Q: A phenylalanine stands out on the beta sheet of this target, a WGR domain-containing protein. What is facing it?

A: A nanobody, numbered sequentially along its chain, as is the target. Every structure here is computed, and every effect on binding is a prediction model's judgment of the interface rather than a measurement.

Q: The target sequence is METESGKTYYYELSDEKSNKFWQIIVSGNSFTTTYCRIGTDGRSTTKDWKDNAEAIKKADSQIKSKEKKGYILKKVD

The starting nanobody is QVQLQESGGGLVQPGGSLRLSCAASGSVSHINLEGWYRQPPGKQREWVATINSGGGINYADSVKGRFAISRDNAKNTVYLQMNDLKPEDTAVYYCNAIMPGRQSWGQGTQVTVSS

What do Asn58→Ala in CDR2 and Gly101→Val in CDR3 do together?

A: They are predicted to weaken binding severely. Originally, Asn58 hydrogen-bonds to target Asp48, and the Gly101 backbone to target Gln23 and Lys75. The variant has no reliable pose, and neither substitution can be singled out.

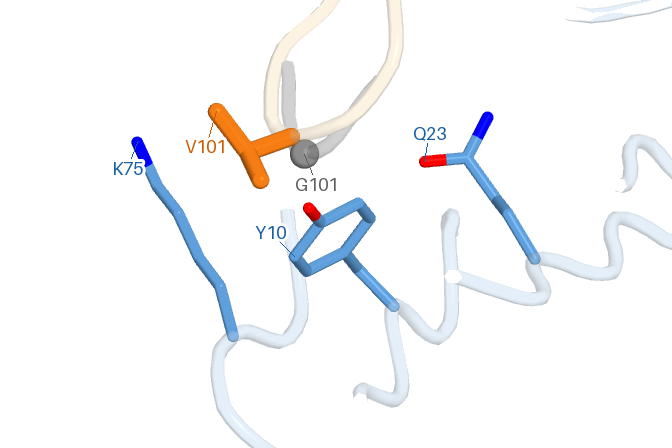
Gly101→Val, laid onto the earlier pose near target Tyr10, Gln23 and Lys75, with the old side chain gray, the new orange and target residues blue. Each close-up shows one of several predicted models, with close polar atoms joined by dashes; the text follows the consensus of the predictions, so the two can differ.

Q: And Asn58→Ser alone?

A: It is a poorer predicted binder. Serine keeps the hydrogen bond to target Asp48 and adds one to Ser30, while binder Ile98 loses target Thr8. These contacts offer no clear explanation.

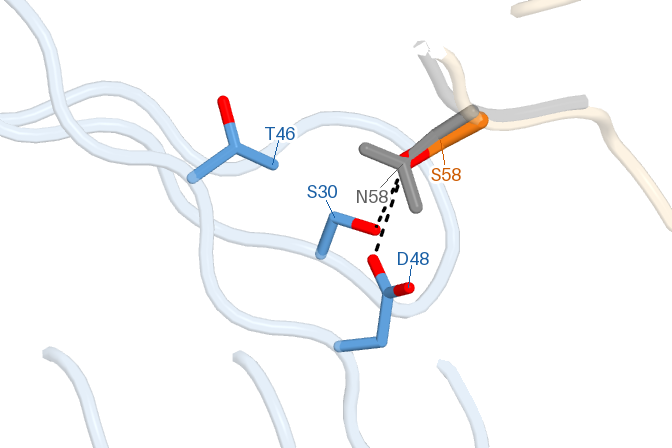
Asn58→Ser with target Ser30, Thr46 and Asp48.

Q: What about Ser53→Asn with Asn58→Arg, both in CDR2?

A: The pair is favored by the calculation and becomes the baseline. Position 53 trades hydrogen bonds with target Ser44 for one to the Gly42 backbone. Arg58 gives up target Asp48 and bonds to the Thr46 backbone. Longer polar side chains may reach the main chain better, but the credit cannot be divided.

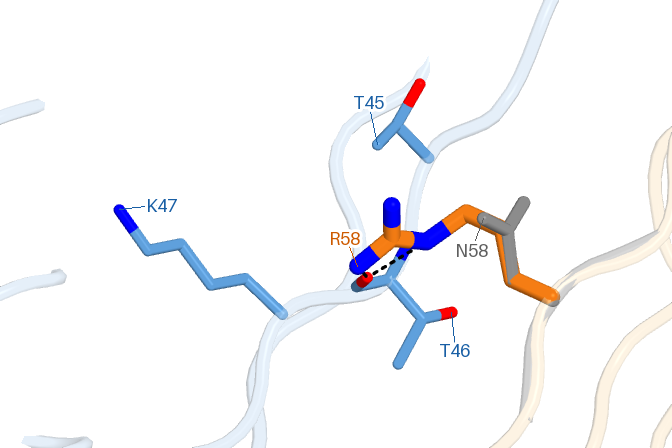
Asn58→Arg near target Thr45, Thr46 and Lys47, with the old binder laid onto the new pose.

Q: How does Asn53→Glu fare with Gln103→Leu in CDR3?

A: The combination badly underperforms in silico. Glu53 bonds to the backbone of target Ser44 instead of Gly42. Leu103 still rests on target Ile25, but its nonpolar side chain cannot keep glutamine's bond to Gly6. The pose shifts and binder Arg58 loses its bond too. Either substitution could be responsible.

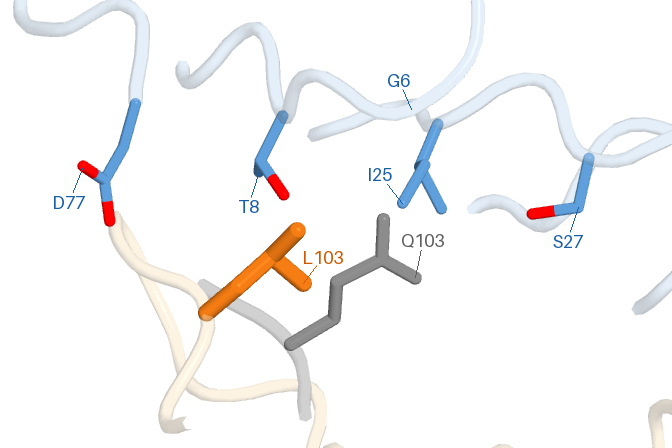
Gln103→Leu with target Gly6, Ile25 and Asp77.

Q: What does Gly101→Leu do?

A: It is predicted to be highly damaging. Leucine keeps the backbone bond to target Gln23, adds one to Lys75, and packs against Tyr10 and Lys75. Added contacts don't explain the drop, though a greasy, branched side chain may sit poorly beside the lysine's charge.

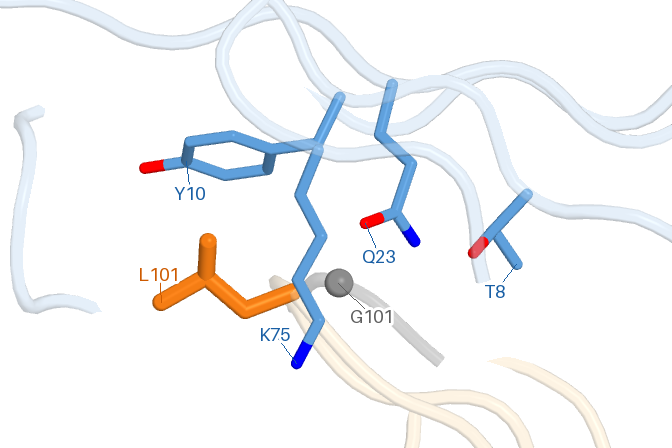
Gly101→Leu with target Tyr10, Gln23 and Lys75.

Q: Back in CDR2, what about Asn53→His?

A: The calculation disfavors it. The bond to the target's Gly42 backbone disappears, and histidine finds no lasting contact. Its ring probably cannot place a donor where the amide does.

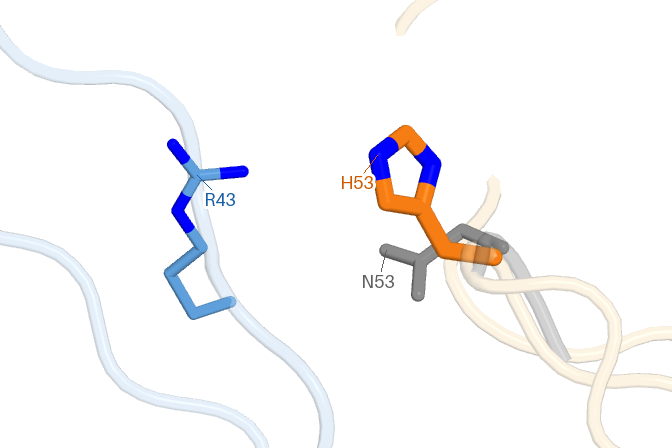
Asn53→His near target Arg43, with the old binder laid onto the new pose.

Q: And Asn53→Val?

A: This too is a poorer predicted binder. Valine only grazes target Ser44, and its side chain has no donor for Gly42, which again suggests that bond is useful.

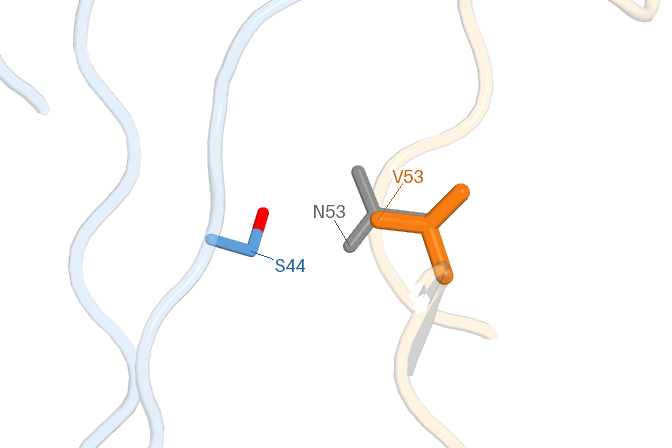
Asn53→Val near target Ser44, with the old binder laid onto the new pose.

Q: What happens with Leu33→Tyr in CDR1?

A: Predicted binding weakens sharply. Leucine lies against target Ser44, whereas tyrosine contacts Ile25 and Thr32. The ring may be too bulky for this stretch of sheet.

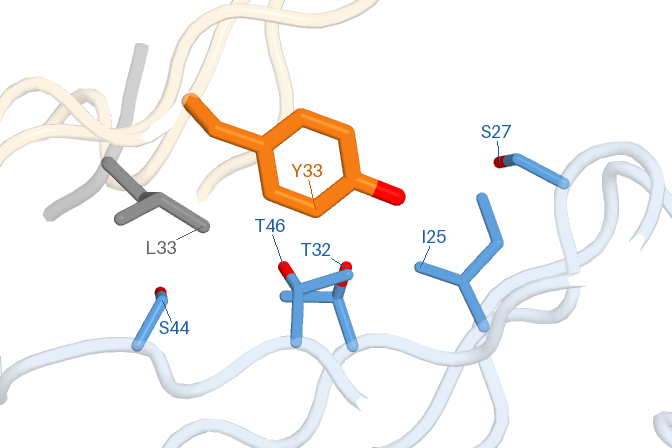
Leu33→Tyr with target Ile25, Thr32 and Ser44.

Q: And next door, Asn32→Phe?

A: It outperforms the baseline in silico and is carried forward. Asparagine touches target Thr34 and Gly42; phenylalanine keeps both and adds Asp41 and Phe21, that prominent phenylalanine. The broad ring plausibly covers a nonpolar patch that the amide leaves open.

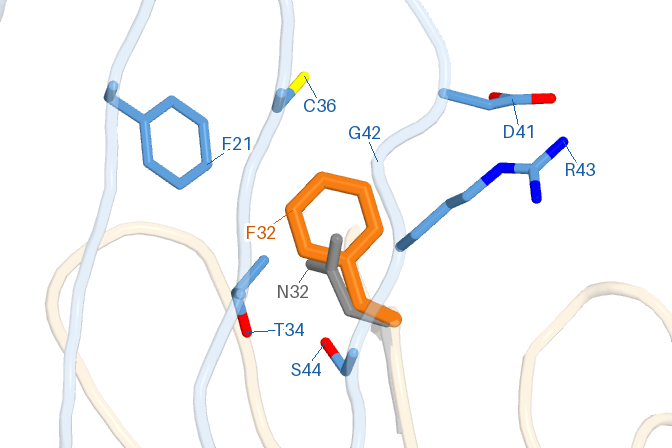
Asn32→Phe with target Phe21, Thr34, Asp41 and Gly42.

Q: What does Phe32→Ile do?

A: It is predicted to weaken binding. Isoleucine keeps target Thr34 and makes a backbone bond to Ser44, but loses Phe21, Asp41 and Gly42. Being hydrophobic seems insufficient without the ring's reach.

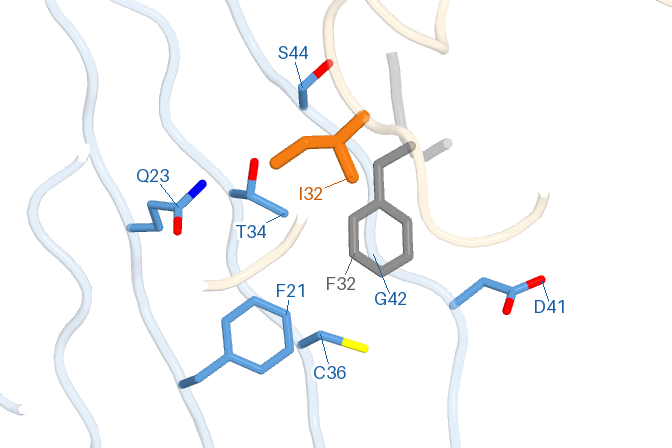
Phe32→Ile with target Phe21, Thr34, Gly42 and Ser44.

Q: How about the binder's Asn52→Tyr, in CDR2?

A: That is strongly disfavored by the calculation. Asparagine only brushes target Ser44, while tyrosine presses on Thr46. The pose moves, separating binder Phe32 from target Phe21 and breaking the Arg58 hydrogen bond. Making room for the ring apparently costs better contacts.

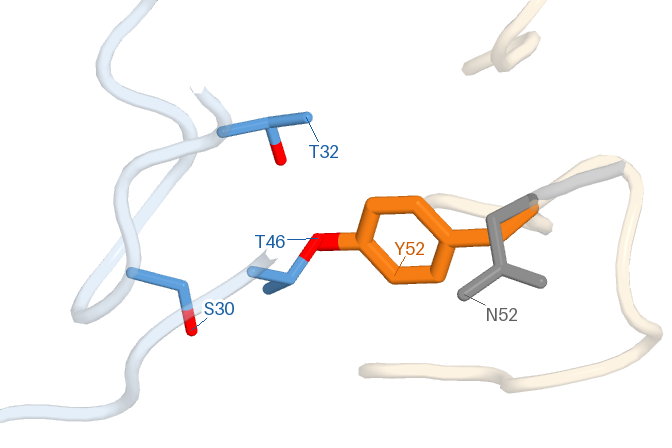
Asn52→Tyr near target Ser30, Thr32 and Thr46, with the old binder laid onto the new pose.

Q: What comes of Gly101→Glu?

A: It is predicted to strengthen binding and joins the baseline. Glutamate keeps the backbone bond to target Gln23, packs against Tyr10 and Lys75, and forms a salt bridge with that lysine. Leucine touches the same residues, so charge is the likely difference. Elsewhere, binder Phe32 exchanges target Asp41 for Cys36, and framework Tyr37 gains a bond to target Ser30.

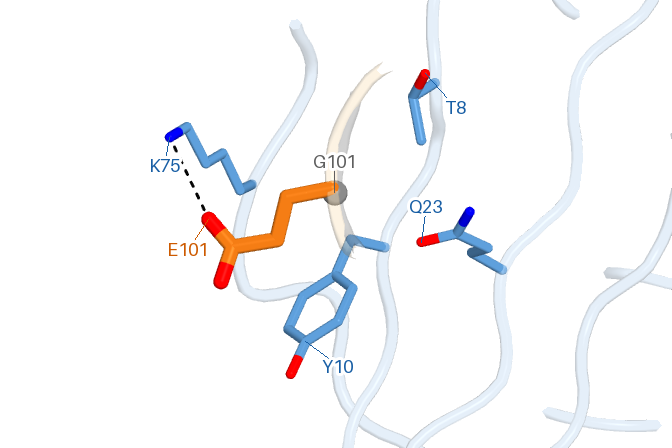
Gly101→Glu with target Tyr10, Gln23 and Lys75.

Q: And Leu33→Ala together with Pro100→Val in CDR3?

A: The result is a much poorer predicted binder. Alanine loses target Ser44 without a steady replacement. Valine keeps proline's contact with target Phe21 and adds Tyr10, while binder Tyr37 loses target Ser27 and Ser30. A gap at 33 or a looser CDR3 could be the cause; this round cannot separate them.

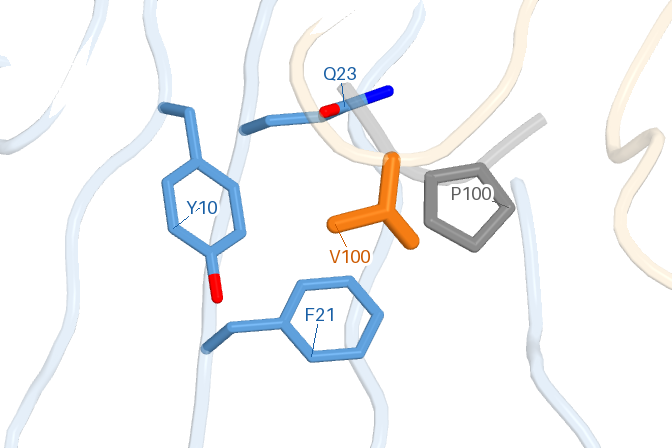
Pro100→Val with target Tyr10, Phe21 and Gln23.

Q: What about Glu101→Ala?

A: It underperforms in silico. Alanine retains target Tyr10 and the Gln23 backbone bond, but both the packing and the salt bridge with Lys75 vanish, as does binder Tyr37's bond to target Ser30. That supports a role for the carboxylate.

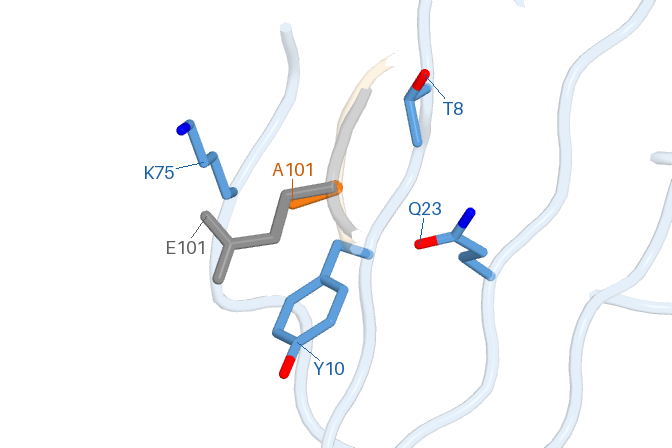
Glu101→Ala with target Tyr10, Gln23 and Lys75.

Q: What if CDR1 takes Phe32→Leu and Leu33→Phe?

A: The swap is predicted to be very damaging. Leu32 only skims target Phe21 and Thr34, losing Cys36 and Gly42. Phe33 keeps target Ser44 and adds Thr32. Moving the ring along evidently does not replace its old contacts, though both substitutions could contribute.

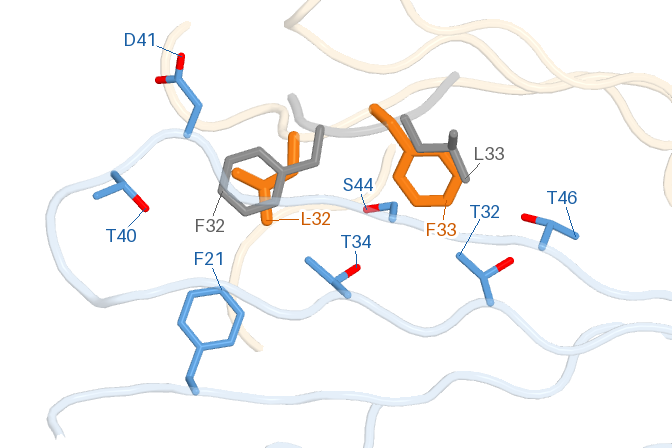
Phe32→Leu and Leu33→Phe with target Phe21, Thr32, Thr34 and Ser44.

Q: And Leu33→Phe alone?

A: The calculation heavily disfavors it, even with Phe32 present. The ring again meets target Thr32 and Ser44, but binder Phe32 loses target Cys36, and binder Tyr37 loses its bond to target Ser30. As with tyrosine, excess bulk is the likely problem.

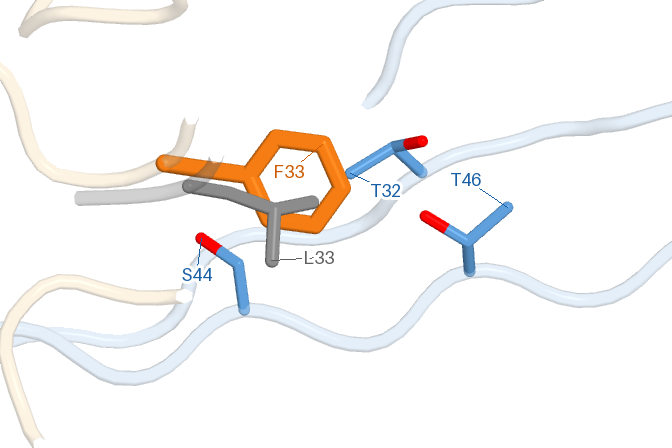
Leu33→Phe with target Thr32, Ser44 and Thr46.

Q: Which design comes out best overall?

A: The one carrying Asn32→Phe, Ser53→Asn, Asn58→Arg and Gly101→Glu. It is a far better predicted binder than the start, with a confidently modelled interface.

Its sequence is QVQLQESGGGLVQPGGSLRLSCAASGSVSHIFLEGWYRQPPGKQREWVATINNGGGIRYADSVKGRFAISRDNAKNTVYLQMNDLKPEDTAVYYCNAIMPERQSWGQGTQVTVSS

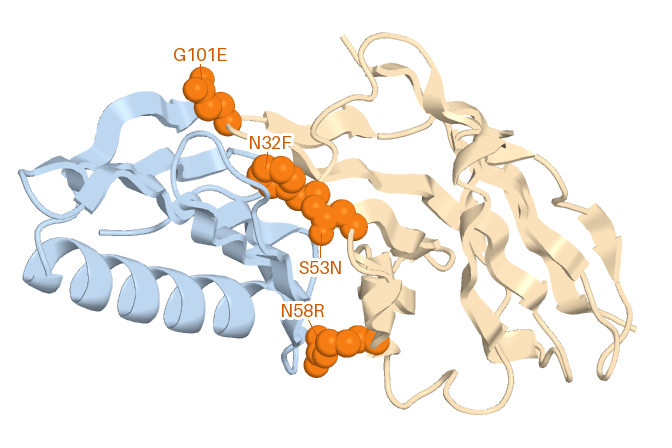
The whole final complex, with the target pale blue, the binder pale orange and side chains that differ from the start as orange spheres.

Q: So what does this target want from a binder?

A: The predictions favor phenylalanine at binder position 32, spanning target Phe21, Thr34, Cys36 and Gly42, and glutamate at 101, pairing with target Lys75. In CDR2 they favor Asn53 with Arg58, polar side chains able to reach the target's backbone, although Asn53 shows no steady contact in the final model.

Around these, binder Leu33 meets target Ser44, Ile98 and Gln103 rest on target Ile25, Pro100 lies against target Phe21, and the Met99 backbone bonds to target Gln23. Framework Tyr37 and Trp47 extend the interface across the sheet.

The predictions argue against aromatic rings at binder positions 33 and 52, aliphatic replacements at 32, histidine or valine at 53, and leucine or alanine in place of Glu101. Extra contact appears to help only when its shape and charge suit the spot.